Side-chain replacements in a minibinder against a DUF2007 protein

The surface this binder covers is mostly helical, with a few loop residues, and mixes aromatic, aliphatic and polar side chains. It belongs to a DUF2007 domain-containing protein from Cyanobacteriota. Nothing here is measured: every structure and every effect on binding is computed.

Target sequence: MTLRTTSWRWEAELMQQLLEAHGIPTRILDLGSTSYFGAGSPAALQVYAKDRWTALLLLSPIEEE

Starting minibinder, 86 residues: SAERIRILIEILKLVEKMSPAQKKVFEELYDEVMENVRKAGLSEAQSFKVILPIARIVVENPDEKTIKRLGRKAMKKEIAKVLLKQ

Computed backbone of the complex, before any changes:
Amino acid sequence: MTLRTTSWRWEAELMQQLLEAHGIPTRILDLGSTSYFGAGSPAALQVYAKDRWTALLLLSPIEEE
Amino acid sequence: SAERIRILIEILKLVEKMSPAQKKVFEELYDEVMENVRKAGLSEAQSFKVILPIARIVVENPDEKTIKRLGRKAMKKEIAKVLLKQ
């Protein structure tokens, strides 16, 4: 399932590296086949449903506003 | 490793603070780091040690020319530091 979408693929790749370092398998779906809908090279970072809460917890320190 | 995880968290915190314009400049420097680290025979984990100070420079400076100048200087310094530790 999609955990997050990003405007650039490299953003998703950094998050992927963090999650994979914690043993959470991830996949990046390239959304840029219709790039006229979005900026840069948009991507979806995906995890298995069973890992969703753990993945959100691991990303939570980053999402400070 | 815990060090890699800490570095990645710090980079992502900095990226979250970046404007779209800052992210565009950071992407250019990020790609340069990955290429130079690959050429030097260093690992992807070692590349994040180089990327972290560059991400700080991007957040701290609004001017693209200053970011690129300071970022490229920091890139060379940090790569040399990593190579000397091998």

Each step makes one or more replacements in the binder and is compared with the running best, initially the starting design.

Step 1 is Ile5→Tyr/Leu12→Asp/Glu44→Thr. In the binder's first helix, Ile5 rests against target Ala21 and His22, and Leu12 against target Leu14, Met15, Leu18 and Ile62. Glu44, in the third helix, grazes target Gln17. The calculation strongly disfavors the variant and finds no reliable complex. Placing a carboxylate among hydrophobic groups is a plausible cause, though the three effects cannot be separated.

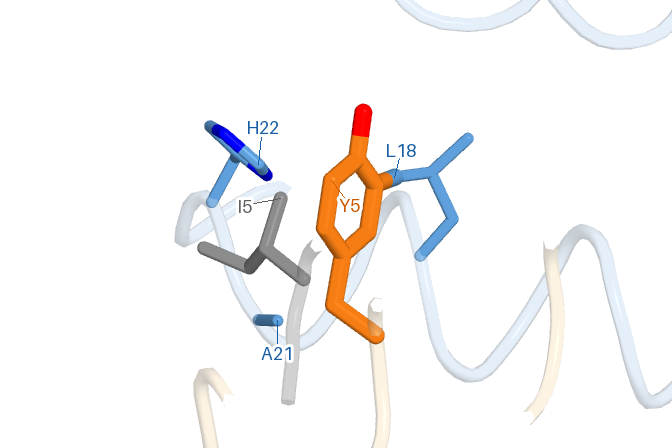
Ile5→Tyr beside target Leu18, Ala21 and His22, with the old side chain gray, the new one orange and target residues blue. These views use one predicted model apiece and draw its polar contacts as dashes; a bond that most other predictions lack is treated as absent in the text.

Step 2, Leu12→Tyr, changes only the leucine facing that hydrophobic patch. Predicted binding is greatly reduced, with no dependable placement of the binder. The patch probably accommodates leucine better than a larger, hydroxyl-bearing ring.

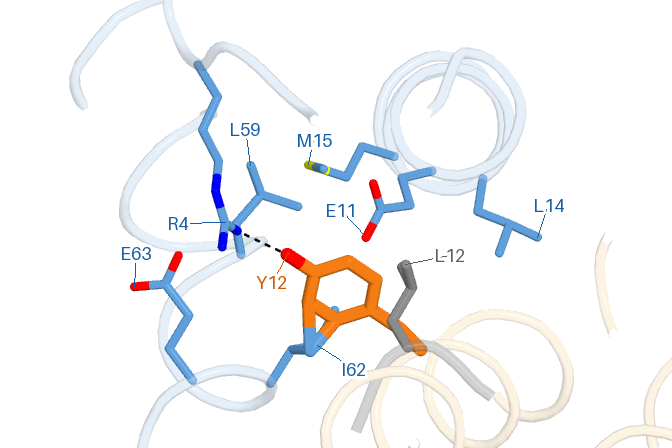
Leu12→Tyr among target residues including Glu11, Leu14, Met15 and Ile62.

Step 3, Leu12→Arg/Phe48→Met, changes the same leucine and a third-helix ring that lies on target Leu14 and Gln17. The pair is predicted to bind more weakly. Its bound arrangement is uncertain, but charged arginine seems a poor match for nonpolar neighbors.

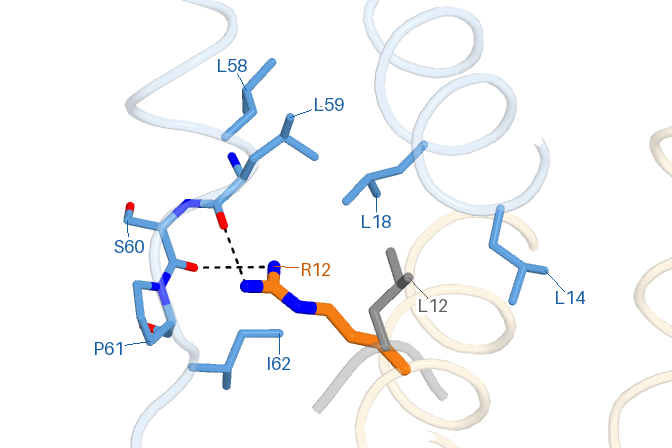
Leu12→Arg with target residues including Leu14, Leu18 and Ile62.

Step 4 is Ile5→Phe/Lys23→Trp. Ile5 meets target Ala21 and His22, while Lys23, in the second helix, lies along target Trp8 and Trp10 and forms a salt bridge with target Glu11. This combination is strongly disfavored by the calculation, which yields no trustworthy complex. Tryptophan cannot keep the salt bridge, and added bulk at either position may also hurt.

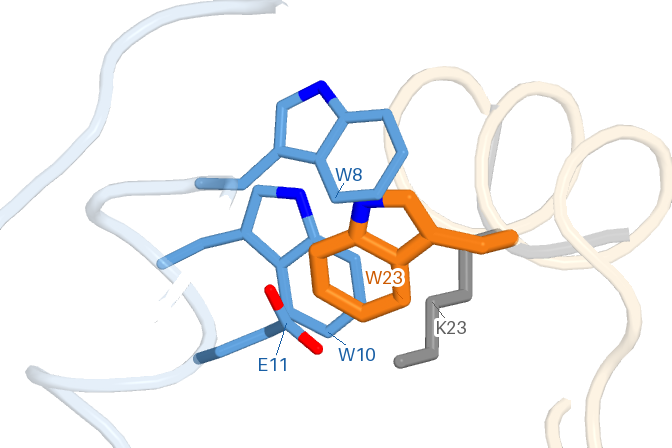
Lys23→Trp, overlaid on the earlier design's pose, with target Trp8, Trp10 and Glu11.

Step 5, Val15→Ala, shortens a first-helix side chain touching target Trp10. Predicted binding is greatly improved, and this becomes the running best. Alanine still touches the tryptophan, and hydrogen bonds appear from binder Glu27 to target Ser41 and from binder Tyr30 to target Glu13. The smaller residue may let the second helix settle more closely onto the target.

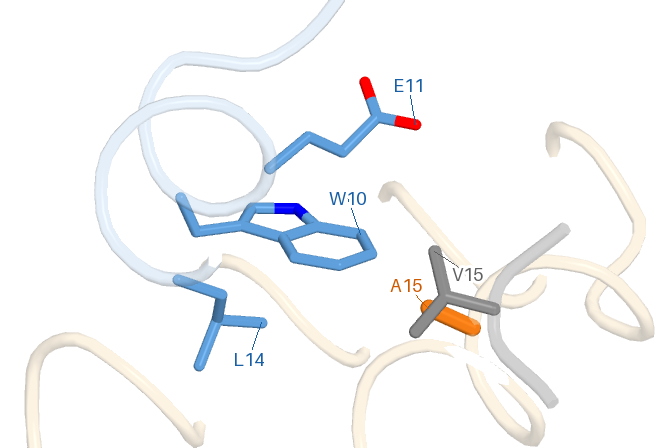
Val15→Ala with target Trp10, Glu11 and Leu14.

Step 6 is Lys13→Arg/Glu16→Arg/Lys85→Asn. In the first helix, Lys13 touches target Glu65, and Glu16 holds a like charge near that same glutamate. Lys85, in the fourth helix, has no lasting contact. The variant is predicted to bind more tightly, and all three replacements are carried forward. Arg13 hydrogen-bonds to the backbone of target Pro61, and Arg16 to that of target Ile62 and Glu63, while Asn85 stays free. These bonds and the relief of charge repulsion probably help, though no replacement is tested alone.

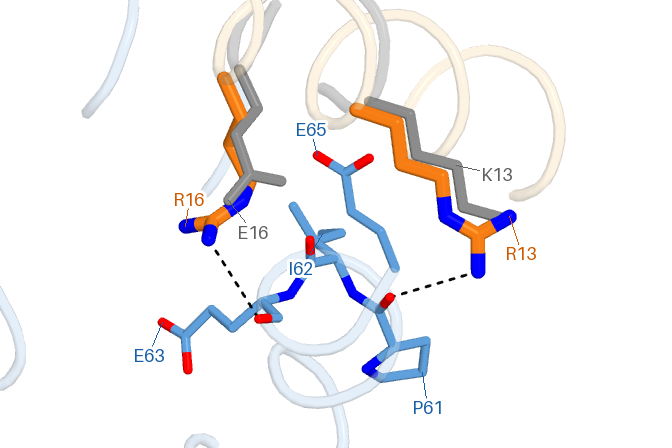
Glu16→Arg and Lys13→Arg with target Pro61, Ile62, Glu63 and Glu65.

Step 7, Lys24→Gln, alters a second-helix residue lying against target Trp8. Predicted binding is essentially unchanged, so lysine stays. Glutamine makes the same contact, suggesting that the charge matters little here.

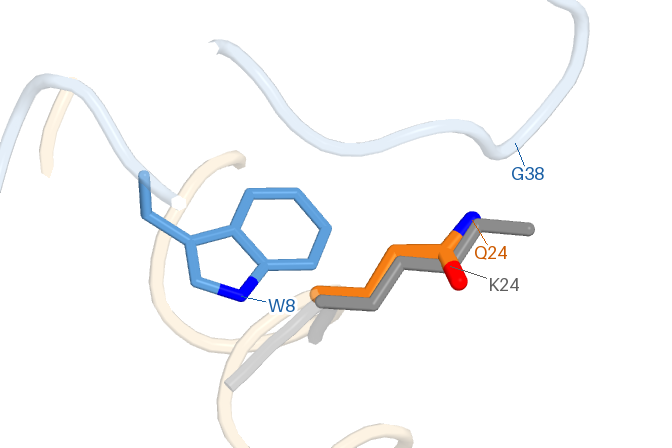
Lys24→Gln with target Trp8 and Gly38.

Step 8 is Glu44→Arg/Glu60→Ala/Met75→Ile. Of these, only Glu44 steadily engages the target, now by a hydrogen bond to its Gln17. The calculation shows no clear preference, and the running best stands. Arg44 forms a salt bridge with target Glu13, while binder Lys23 loses a backbone hydrogen bond to target Trp10. Gain and loss may cancel.

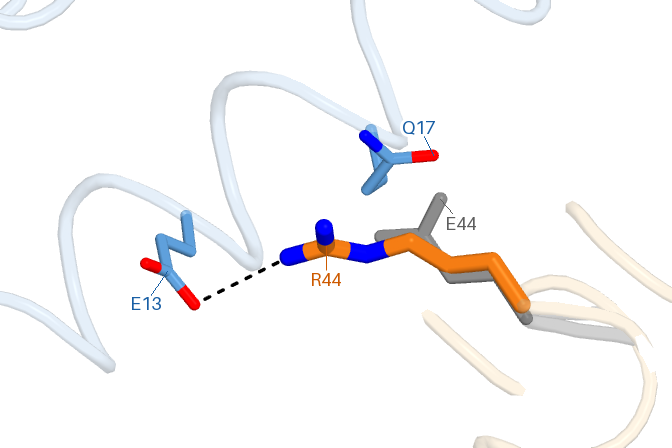
Glu44→Arg with target Glu13 and Gln17.

Step 9 is Leu8→Phe/Arg16→Leu/Phe26→Tyr. Leu8 contacts target Gln17 and Leu18, Arg16 bonds to the target backbone, and Phe26 leans on target Trp10. Predicted binding is sharply reduced, and the binder cannot be placed reliably. Leucine lacks arginine's side-chain hydrogen-bond donors, but either enlarged residue could also be responsible.

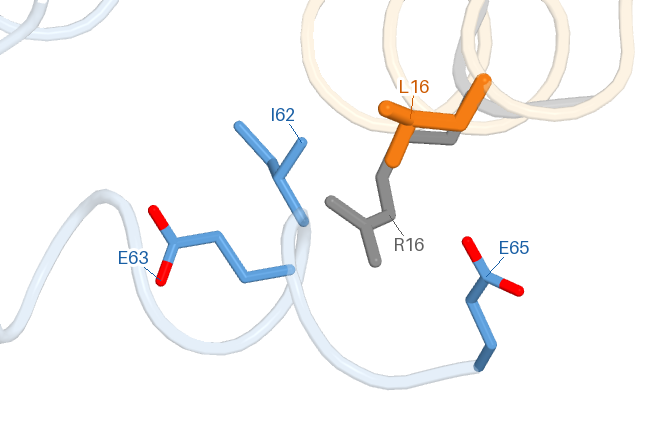
Arg16→Leu with target Ile62, Glu63 and Glu65.

Step 10 is Ile11→Trp/Glu27→Ile/Glu44→Ser. Ile11 touches target Leu14, Glu27 lies against target Trp8 and Trp10 and bonds to target Ser41, and Glu44 bonds to target Gln17. The set is heavily disfavored by the calculation, leaving no credible geometry to inspect. Crowding by the new tryptophan is one possible reason.

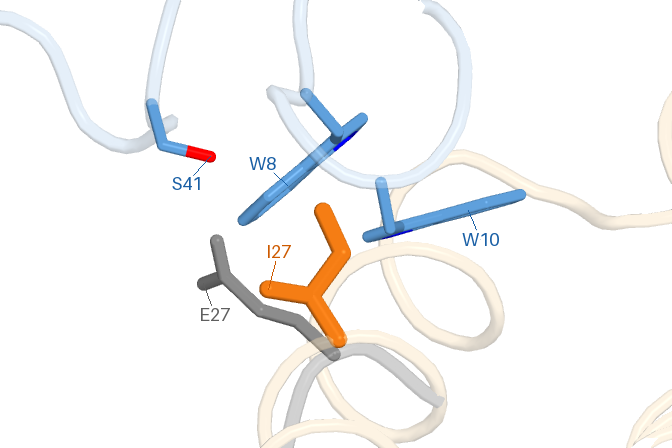
Glu27→Ile, overlaid on the earlier design's pose, with target Trp8, Trp10 and Ser41.

Step 11, Lys23→Val, changes only the lysine that spans target Trp8 and Trp10 and pairs with target Glu11. The variant is predicted to bind far more weakly, with no well-defined complex. Short, neutral valine presumably supplies neither the reach nor the charge this site favors.

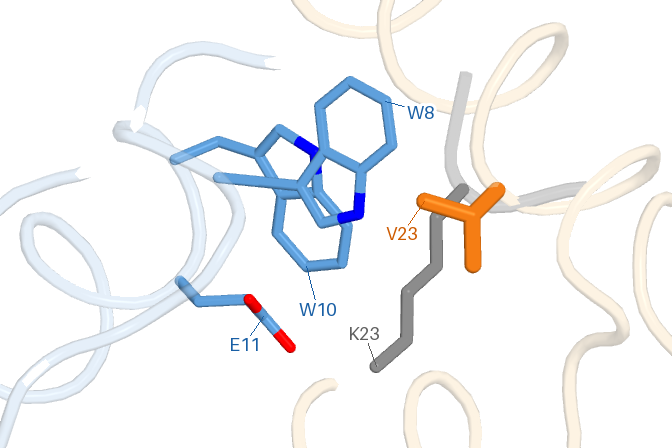
Lys23→Val with target Trp8, Trp10 and Glu11.

Step 12, Glu44→Ser/Gln46→Ala/Val82→Leu, replaces the hydrogen-bond partner of target Gln17 and two residues without persistent contacts. Predicted binding is about the same, and none is kept. Ser44 makes no regular contact, so the glutamate's bond appears dispensable.

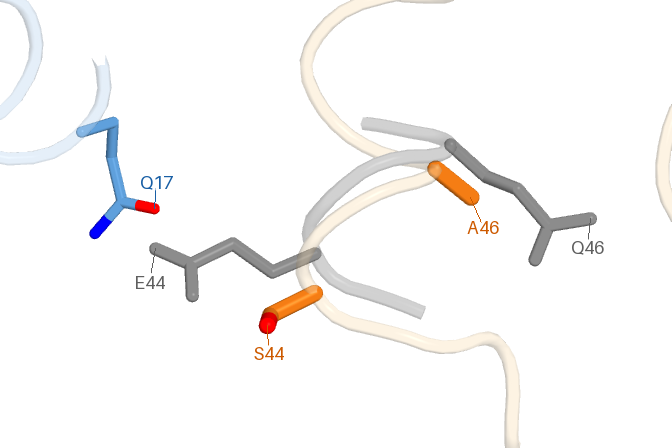
Glu44→Ser and Gln46→Ala with target Gln17.

Step 13 is Leu12→Ala/Lys23→Arg. Leu12 now sits against target Leu14, Met15 and Ile62, and Lys23 retains its tryptophan contacts and salt bridge. The calculation strongly disfavors the pair and leaves the binder's position uncertain. Alanine may leave the hydrophobic patch underfilled, and arginine keeps the charge but changes the shape. Either could account for the loss.

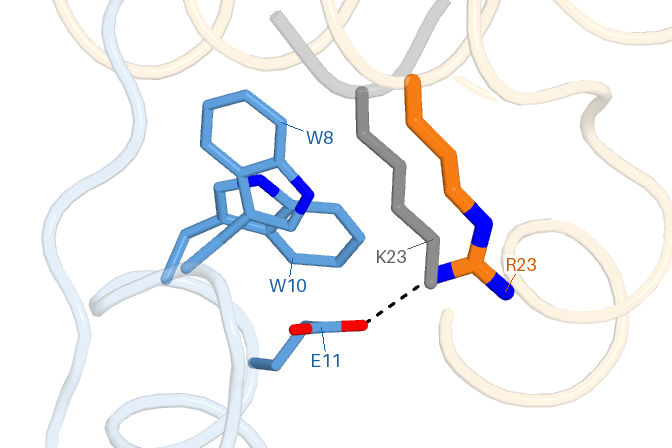
Lys23→Arg with target Trp8, Trp10 and Glu11.

Step 14, Phe48→Pro/Ile51→Leu, lies in the third helix, where Phe48 covers target Leu14 and Gln17 and Ile51 has no stable contact. Predicted binding is improved, and both join the running best. Pro48 only brushes target Gln17, and Leu51 target Leu14. Binder Ser47 takes over from Glu44 in bonding to target Gln17, binder Ile9 gains target Pro61, and binder Ile11 loses target Leu14. Proline often bends a helix, so a small repositioning may explain what the new residues' own contacts do not.

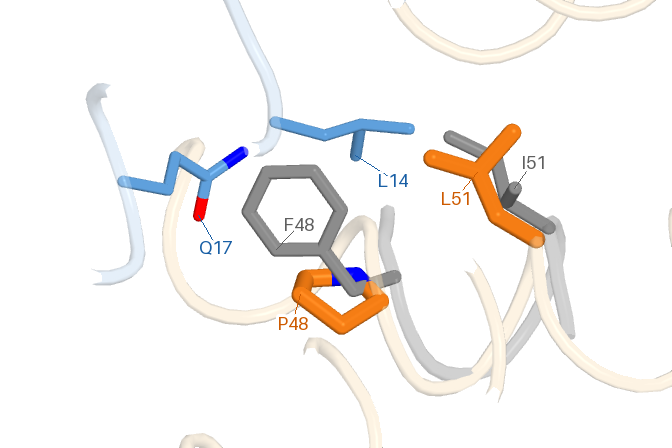
Phe48→Pro and Ile51→Leu with target Leu14 and Gln17.

Step 15, Leu12→Trp/Arg16→Trp, changes the leucine on the hydrophobic patch and the arginine bonded to target Ile62 and Glu63. The variant is predicted to bind much more weakly. Trp12 keeps leucine's partners and adds target Glu11, while Trp16 touches target Ile62 through Glu64 but bonds only to the Ile62 backbone. Binder Ile9 loses target Leu18, and binder Arg13 its bond to target Pro61. The large rings may make their contacts at their neighbors' expense.

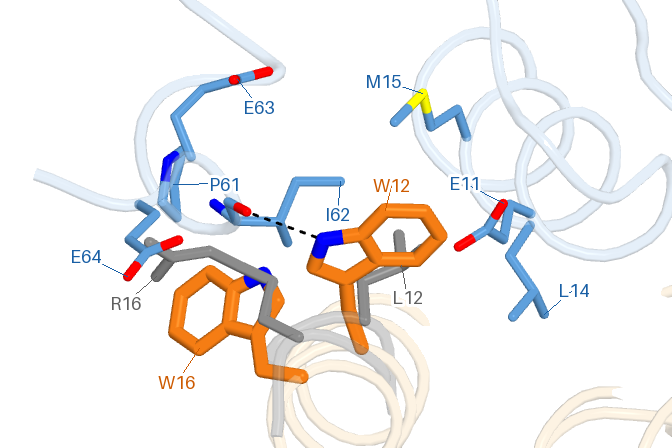
Leu12→Trp and Arg16→Trp with target Glu11, Leu14, Met15 and Pro61 through Glu64.

Step 16 is Arg4→Glu/Glu27→Ser/Val59→Leu. Binder Arg4 skims target Gln17 and Ala21, Glu27 meets target Trp8, Trp10 and Ser41, and Val59 has no lasting contact. Predicted binding is effectively unchanged, so the running best remains. Glu4 disengages and Ser27 keeps only target Trp8. Other contacts come and go, and gains such as binder Leu8 reaching target Leu14 may offset the losses.

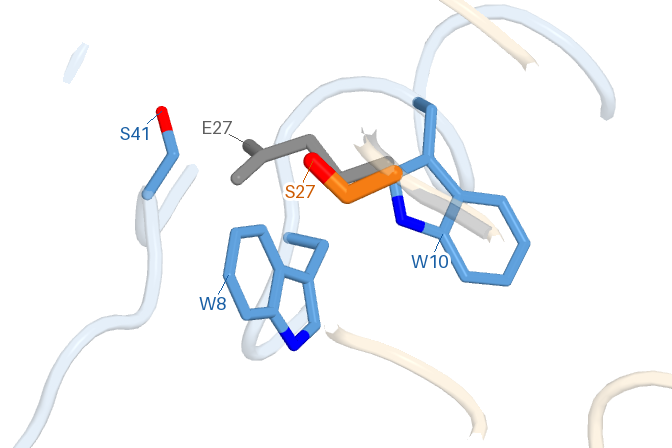
Glu27→Ser with target Trp8, Trp10 and Ser41.

Step 17 is Leu8→Phe/Ile9→Val/Arg13→His, all in the first helix. Leu8 touches target Gln17 and Leu18, Ile9 touches target Leu18 and Pro61, and Arg13 bonds to the backbone of target Pro61 and Glu64. The trio is strongly disfavored by the calculation. Phe8 adds target Leu14, Val9 trades target Pro61 for Ile62, and His13 loses the bond to target Glu64. Binder Ser47 also releases target Gln17. The lost hydrogen bonds or the bulkier ring may be responsible.

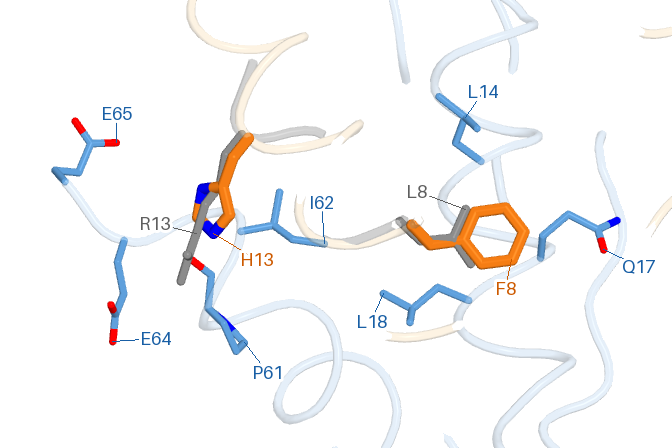
Arg13→His and Leu8→Phe with target residues including Leu14, Gln17, Leu18, Pro61 and Glu64.

The best design overall carries Lys13→Arg/Val15→Ala/Glu16→Arg/Phe48→Pro/Ile51→Leu/Lys85→Asn. Its interface is confidently modelled, and it is predicted to bind far more tightly than the start.

Final sequence: SAERIRILIEILRLARKMSPAQKKVFEELYDEVMENVRKAGLSEAQSPKVLLPIARIVVENPDEKTIKRLGRKAMKKEIAKVLLNQ

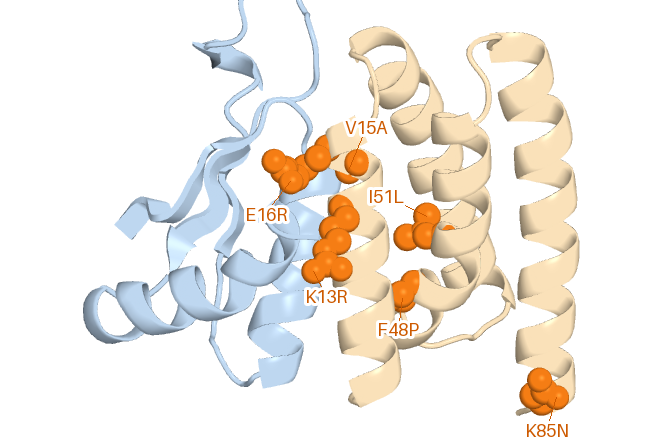
The whole final complex, with the target pale blue, the binder pale orange and side chains that differ from the start as orange spheres.

Against this target, the predictions favor an interface carried by the binder's first two helices. Medium aliphatic side chains at binder positions 5, 8, 9 and 12 cover the hydrophobic surface around target Leu14, Met15, Leu18 and Ile62, and every variant that replaces Leu12 is disfavored. Around target Trp10, the preferred arrangement has a small residue at binder position 15, retains the rings at 26 and 30, and keeps Lys23 paired with target Glu11. Arginines at binder positions 13 and 16 appear to suit the target's acidic C-terminal end, where they bond to the backbone.

Binder positions 24 and 44 look tolerant, and Pro48 with Leu51 is favored as a pair. The predictions argue against charge or aromatic bulk at position 12 and against giving up Lys23. Less certainly, because those replacements come in groups, they also discourage an acid at position 16 and large rings elsewhere along the first helix's binding face.